# Designing a minibinder against 5-hydroxyisourate hydrolase

The target is 5-hydroxyisourate hydrolase from Bacillaceae, an enzyme of uric acid breakdown.

Target sequence: MALTTQVLDLTHGKPAENVLVELYMRHEQSFQRELINANYTNTEGLLEAPLLTEKQMMKADYEILFYIGDYFRKKNLELEEPVFLDIIPIRFGINDETSHYHVPLHVSTWGYQIYQEKLS

The site is a surface of strands and neighbouring loops that mixes nonpolar, aromatic and polar side chains. The binder has 66 residues and three helices.

Starting binder sequence: MDLEDLSEEELLREFFRYLREQRDRYGEEFLVSAGPNSPERREYERRTRELYRAYWRAREARRRRQ

This is the structural model for those sequences.
């Protein structure tokens, strides 16, 4: 089982390549957070390795940061500064570490959609 | 055409073709809109999730064979 994501660029109609994605585990006692993984998306908008591998899967609270502002700036869009969407934080929990979690991000300069995609 | 007959690549291509059609009809903001819950918005959400799910299933099936 694993935690995976994919970033799709709705503005340009293609996977979002070279988006920095960070995964944090949040600590119950405070607003401290621990960086677990960080990488850039590939040409398919995917990470070469899962955000959490099977061995890393744990019941916990997590936060994914998607660095969309830097991505859209590189696309040479005429964006006003500060950008409307710079970093998208997604805070969620895993309560069944034996499940596969796929959390795609569909994003434009106007907004985004996020959901858990279940395989059944 | 039945989604079961399409490849991973064809499904992702259809996903983006459908998004382009919706963008052309309703504007780019519609694709990610937090606006009123309308029949058009619900159908858009239903269809995009259907296409993406089919795509991801096809991808996972191919990946497991490798």
């Amino acid at each position: 089982m694993a935690l995976t994501t994919q970033v799709l660029d709705l503005t340009h109609g293609k996977p979002a390549e070279n988006v920095l994605v960070e995964l944090y585990m949040r600590h119950e006692q405070s607003f401290q957070r621990e960086l677990i993984n960080a990488n850039y998306t590939n040409t398919e908008g995917l990470l070469e390795a899962p955000l959490l591998t099977e061995k890393q899967m744990m019941k916990a609270d997590y936060e994914i940061l998607f660095y969309i502002g830097d991505y859209f700036r590189k696309k040479n869009l005429e964006l006003e500064e500060p950008v409307f969407l710079d970093i998208i934080p997604i805070r969620f929990g895993i309560n069944d570490e034996t499940s596969h979690y796929h959390v795609p991000l569909h994003v434009s300069t106007w907004g985004y959609q996020i959901y858990q995609e279940k395989l059944s | 055409m039945d989604l079961e007959d399409l490849s991973e690549e064809e499904l992702l291509r259809e996903f983006f073709r459908y998004l382009r059609e919706q963008r052309d009809r309703y504007g780019e903001e519609f694709l990610v809109s937090a606006g009123p819950n309308s029949p058009e918005r619900r159908e858009y959400e239903r269809r995009t999730r259907e296409l993406y799910r089919a795509y991801w299933r096809a991808r996972e099936a191919r990946r497991r064979r490798q």

At the outset, binder helix 1 lies against target L8, P15 and H106, and helix 2 meets target L10, T11 and W110. Helix 3 covers a patch that includes target Q6, H102, E117 and L119.

All structures and outcomes here are computed predictions, without experimental confirmation. Each trial mutates the parent sequence, meaning the best binder so far, and is compared with it.

## Trial 1: L31P, E45Q, E60P

Would L31P, E45Q and E60P make the binder better?

Result: Probably not; predicted binding is worse.

Binder L31 loses its packing against target L10, E60 its contact with target L119, and E45 its faint touch on target Q113. Helix 1 picks up contacts with target L10, but binder E28 lets go of target T11 and W110. Both prolines fall in helices and cannot donate a backbone hydrogen bond, so helix distortion may contribute.

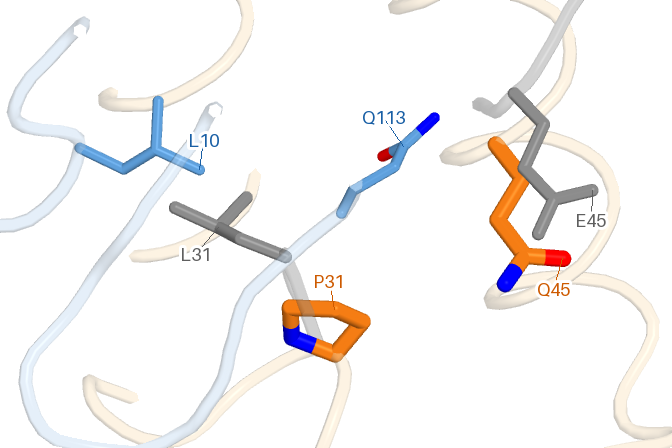
L31P and E45Q near target L10 and Q113, with old side chains in gray, new ones in orange and target residues in blue. Each close-up shows one of several predicted models, with close polar atoms joined by dashes; the discussion ignores those that don't recur across predictions.

## Trial 2: F16M, R53Q, E60T

Is the F16M, R53Q, E60T variant worth pursuing for binding?

Result: No, it is predicted to bind far worse.

In the parent sequence, F16 covers target L8, G13, K14 and P15, R53 forms a salt bridge with target E117, and E60 rests on target L119. The variant cannot be placed reliably on the target. Giving up both a broad ring and a charge pair is a plausible cause.

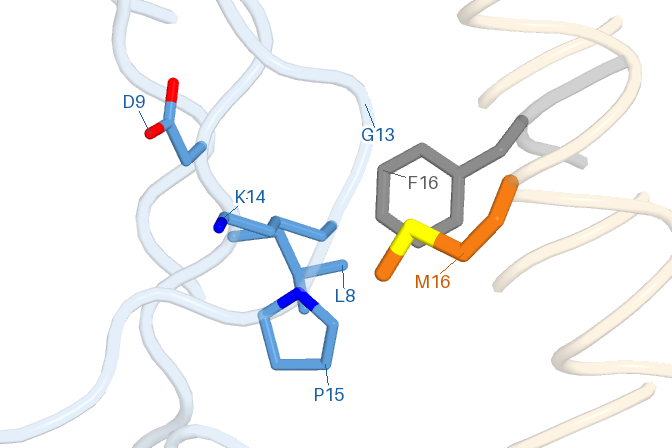
F16M beside target L8, G13, K14 and P15.

## Trial 3: L31D, Y52F, R64D

Briefly, what do L31D, Y52F and R64D do to binding?

Result: They are predicted to impair it severely.

No dependable binding arrangement emerges. Aspartate puts a charge where binder L31 meets the nonpolar target L10, and phenylalanine lacks the hydroxyl with which binder Y52 hydrogen bonds to target Q6 and H102. Either could be costly. Binder R64 has no lasting target contact to lose.

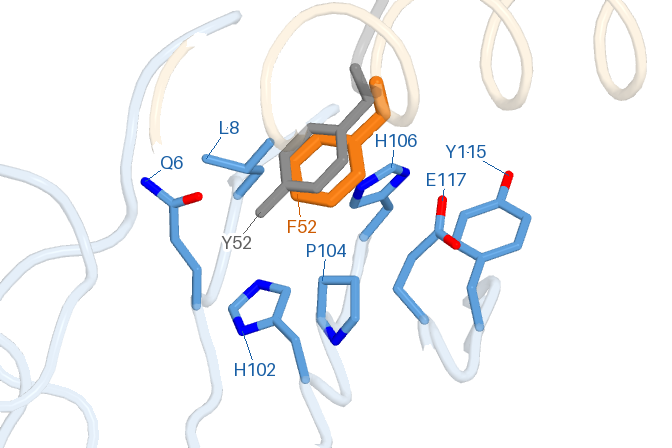
Y52F among target Q6, L8, H102, P104 and H106.

## Trial 4: E29D, R53Y, W56F

In what direction, if any, would E29D, R53Y and W56F move binding?

Result: Downward, according to the prediction.

Binder Y53 gives up the salt bridge to target E117, though it hydrogen bonds to the target H102 backbone and lies against P104, Y115 and E117. The shorter binder D29 only grazes target W110, and the smaller F56 no longer reaches target L46. Binder E28 also leaves target T11. The new tyrosine contacts apparently do not cover these losses.

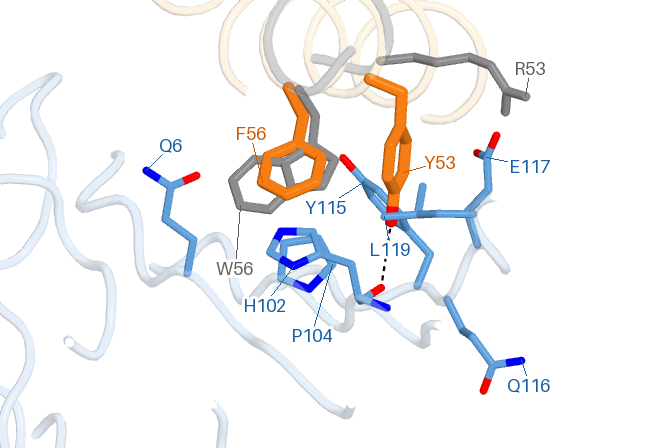
R53Y and W56F near target H102, P104, Y115, E117 and L119.

## Trial 5: E45F, Y52E, E60G

With E45F, Y52E and E60G, does the binder become less sticky toward the target?

Result: Yes, it is expected to be much less sticky.

The variant's placement is uncertain. In the parent sequence, the Y52 ring nestles among target L8, H102, P104, H106 and E117. Glutamate would fill that space poorly and bring a like charge toward E117. Glycine may also loosen helix 3, while F45 replaces a binder residue at the fringe of the interface.

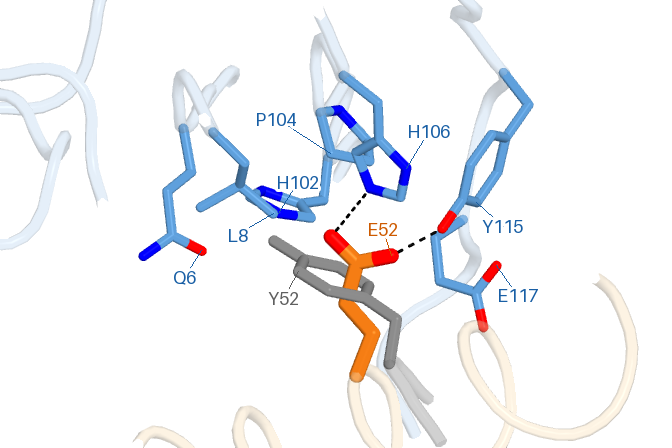
Y52E among target L8, H102, P104, H106 and E117.

## Trial 6: F16I, R49I, R53F

Which binds more strongly, the F16I, R49I, R53F variant or the parent sequence?

Result: The parent sequence, by a wide predicted margin.

Binder I16 keeps only target G13, losing L8, K14 and P15, which suggests that a compact branched side chain cannot span this patch. Binder I49 still meets target Y115. Binder F53 lies against target P104, Y115 and E117 but cannot form a salt bridge, and binder R57 pairs with E117 instead. Binder E28 loses its hydrogen bond to target T11.

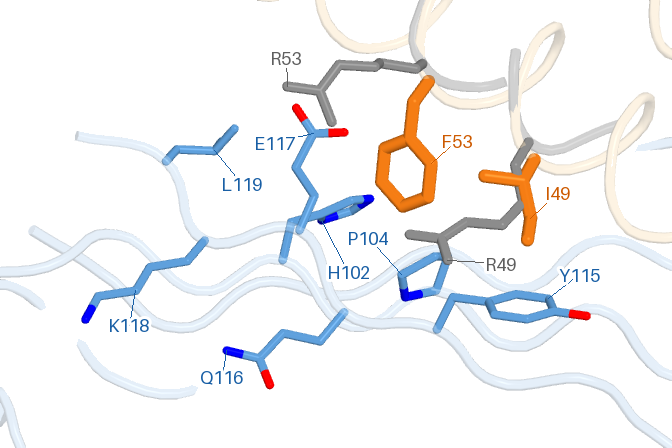
R53F and R49I near target P104, Y115 and E117.

## Trial 7: F16Q, Y52L, R57F

Would F16Q, Y52L and R57F make the binder better?

Result: Probably not; modelled binding looks far worse.

The variant finds no convincing position on the target. It lacks two aromatic rings that meet target L8, and leucine cannot reproduce the tyrosine's hydrogen bonds. These losses seem likelier causes than the change at binder R57, which only brushes target L119 and S120.

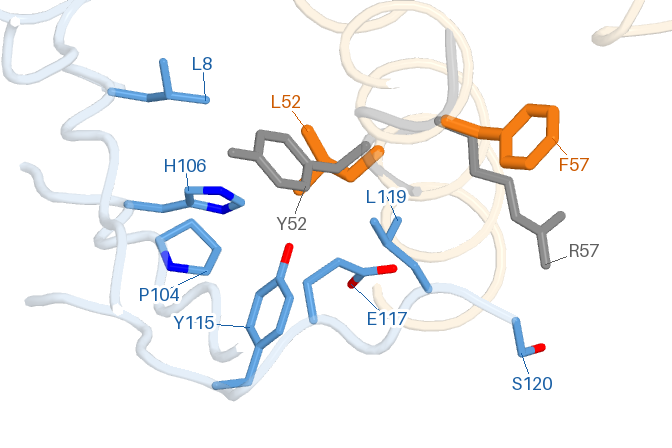
Y52L and R57F, laid onto the parent sequence's pose, near target L8, H106, L119 and S120.

## Trial 8: F15M, R53Y, E60K

Is the F15M, R53Y, E60K variant worth pursuing for binding?

Result: No, its computed binding is worse.

Binder M15 keeps the contacts with target L8 and H106. Binder Y53 rests on target Y115 and E117 without the salt bridge, K60 leaves target L119, and helix 2 loses packing on target L10 and G111. The decline may reflect several small losses together.

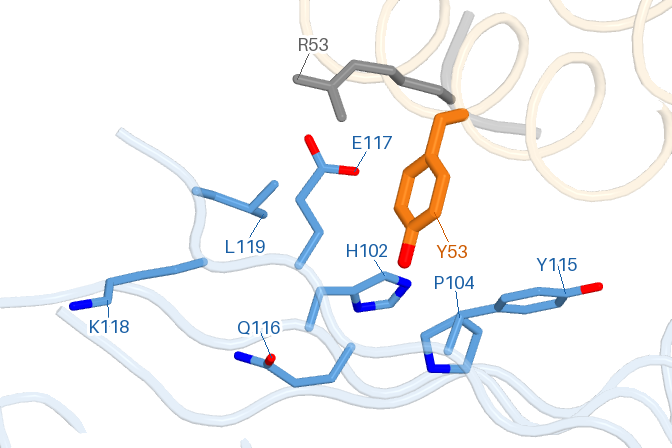
R53Y beside target P104, Y115 and E117.

## Trial 9: A34Q, S38T, R59H

In short, how do A34Q, S38T and R59H affect binding?

Result: They are predicted to improve it, and all three enter the parent sequence.

Binder positions 34 and 38 sit in a loop and make no consistent target contact before or after. Binder R59 has a salt bridge to target E44 and packing against L46, whereas H59 only skims L46. The contacts do not explain the gain.

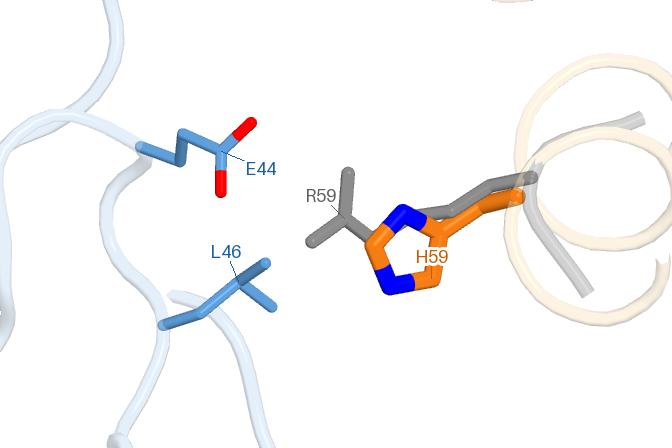
R59H near target E44 and L46.

## Trial 10: L12F, Y44F, Y55F

Which way, if any, would L12F, Y44F and Y55F move binding?

Result: Sharply downward in the prediction.

The larger binder F12 gains packing on target L8 and P15. Binder F55 stays against target Q6 but, without a hydroxyl, loses the hydrogen bond, and F44 loses a marginal contact with target Q113. The missing bond may matter, as may crowding by the new ring.

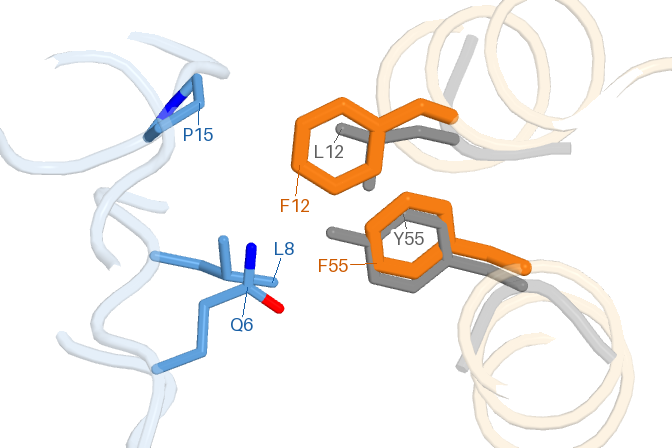
L12F and Y55F near target Q6, L8 and P15.

## Trial 11: F15M, R57A, R62Y

Do F15M, R57A and R62Y make the binder less sticky toward the target?

Result: Yes, far less sticky, as modelled.

Binder F15 sits against target L8 and H106, but here M15 hardly reaches L8. Binder R57 and R62 have only glancing contacts to begin with. Methionine keeps both contacts in trial 8, so it may be an unreliable substitute whose fit depends on the rest of the sequence.

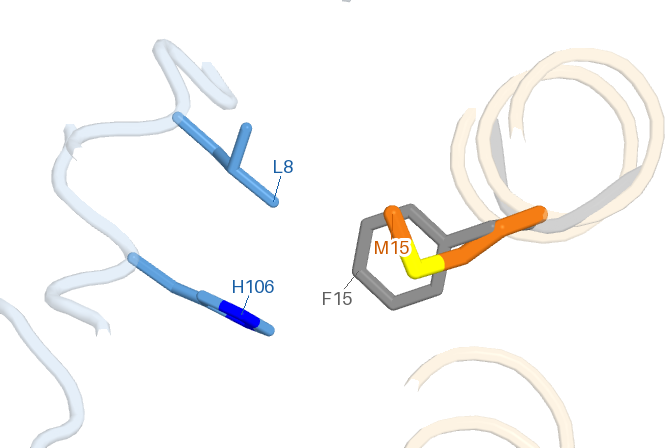
F15M beside target L8 and H106.

## Trial 12: L19V, R23K, E29K

Rank the L19V, R23K, E29K variant against the parent sequence: which binds more strongly?

Result: The variant is predicted to be stronger, and all three mutations are carried forward.

Binder L19 and R23 only brush target L10 and T11. Now V19 packs against L10, as does binder F15, and K23 hydrogen bonds to the T11 backbone. Binder K29 stays on target W110 despite the charge reversal. A closer fit of helix 1 to this target loop may explain the gain, though no mutation is tested alone.

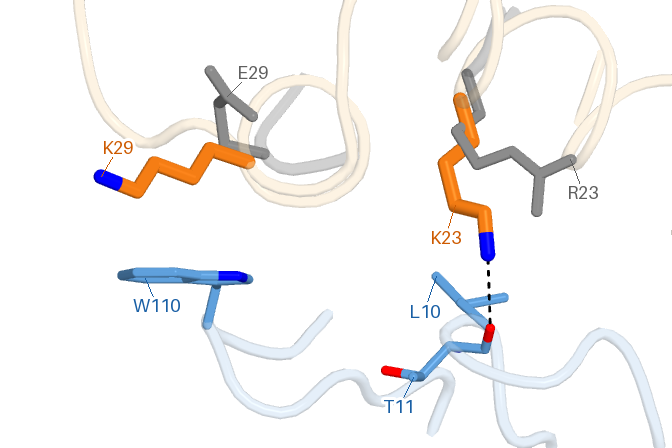
R23K and E29K near target L10, T11 and W110.

## Trial 13: E28L, Y55W, R57L

Would E28L, Y55W and R57L make the binder better?

Result: Probably not; binding is expected to weaken.

Binder L28 retains packing on target T11, S108 and W110, and W55 on target Q6, but the hydrogen bonds to T11 and Q6 disappear. Binder L57 remains peripheral, while W56 trades target L46 for H100. Packing alone seems insufficient at these polar spots.

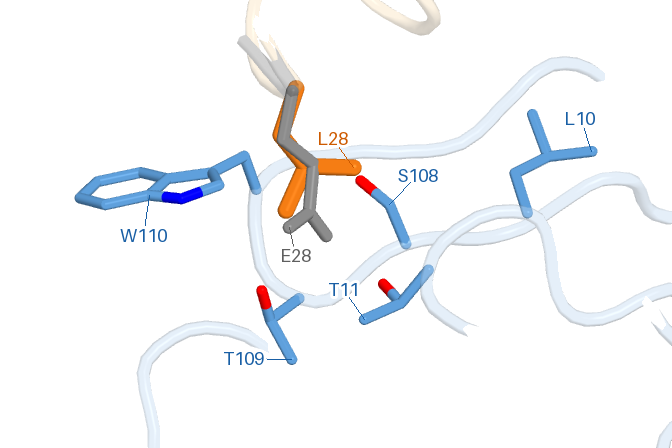
E28L beside target T11, S108 and W110.

## Trial 14: V19L, V32N, W56Y

Is the V19L, V32N, W56Y variant worth pursuing for binding?

Result: No, predicted binding is much worse.

Restoring binder L19 loosens the contact with target L10. Binder N32 hydrogen bonds to target S108 but leaves W110 and Y112, and binder Y56 bonds to target T4 and H102 but leaves L46. Binder K23 and E28 lose their bonds to target T11. The new polar contacts apparently cannot repay these losses.

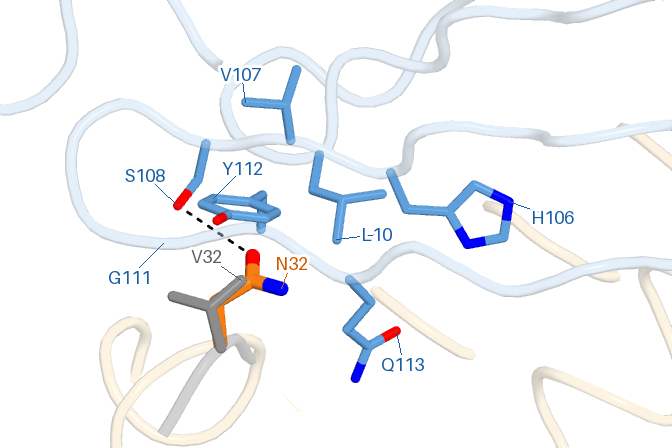
V32N near target S108, G111 and Y112.

## Trial 15: E28W, E45N, Y55P

Briefly, what do E28W, E45N and Y55P mean for binding?

Result: They greatly impair it in the prediction.

No trustworthy pose is found. Bulky tryptophan replaces the binder carboxylate that bonds to target T11, while proline removes the bond to target Q6 and may kink helix 3. Binder E45 scarcely meets target Q113, so its mutation is a less likely cause.

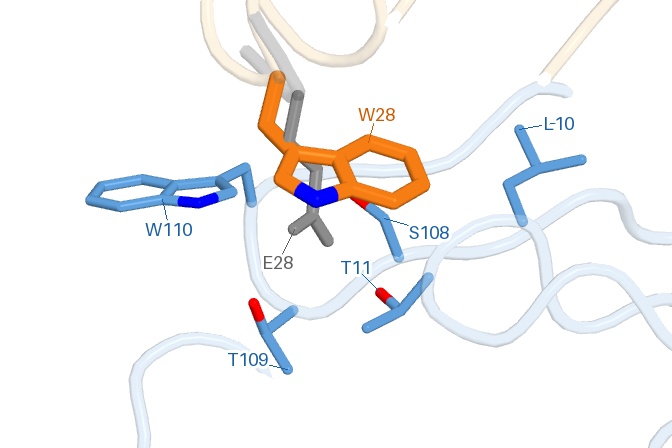
E28W, laid onto the parent sequence's pose, near target T11, S108 and W110.

## Trial 16: V32D, R41T, W56T

In what direction, if any, would V32D, R41T and W56T move binding?

Result: Downward, as computed.

Binder V32 fits against target W110, G111 and Y112, whereas the charged D32 only grazes W110. The small binder T56 loses target L46 and hardly reaches H102 and L119. Binder T41 drops a faint contact with target Q113. Binder K23 gains a bond to the target L10 backbone, but E28 leaves target T11 and S108. Lost nonpolar packing probably contributes.

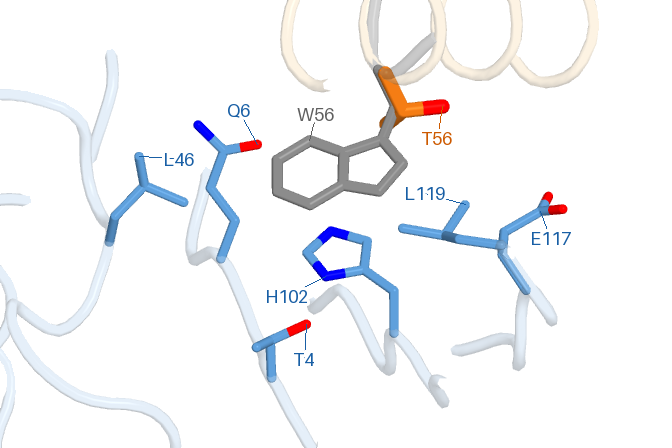
W56T near target L46, H102 and L119.

## The best design

The best design comes from trial 12 and carries L19V, R23K, E29K, A34Q, S38T and R59H. It is predicted to bind far better than the start, with a confidently modelled interface.

Final binder sequence: MDLEDLSEEELLREFFRYVREQKDRYGEKFLVSQGPNTPERREYERRTRELYRAYWRAHEARRRRQ

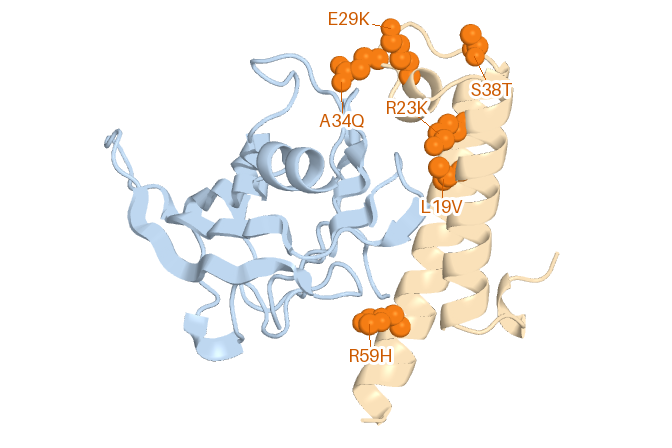
The final complex, with the target in pale blue, the binder in pale orange and side chains that differ from the start as orange spheres.

## What this target wants from a binder

Because the mutations come in groups, preferences at single positions are inferences.

On helix 1, the predictions favor aromatic F15 and F16 over the patch around target L8, a compact V19 against target L10, and a hydrogen bond donor such as K23 for the target T11 backbone. On helix 2, they favor E28 bonding to target T11, with nonpolar L31 and V32 against target L10 and W110 to Y112. A long side chain of either charge at binder position 29 reaches target W110.

On helix 3, they favor Y52 and Y55, whose hydroxyls bond to target Q6 and, for Y52, H102. Positive R53 complements target E117, and the large W56 spans target L46, H102 and L119. The salt bridge to target E44 appears dispensable.

The predictions disfavor prolines in the helices, charges at binder positions 31 and 32, smaller replacements for the interface aromatics, and giving up the hydrogen bonds to target Q6 and T11.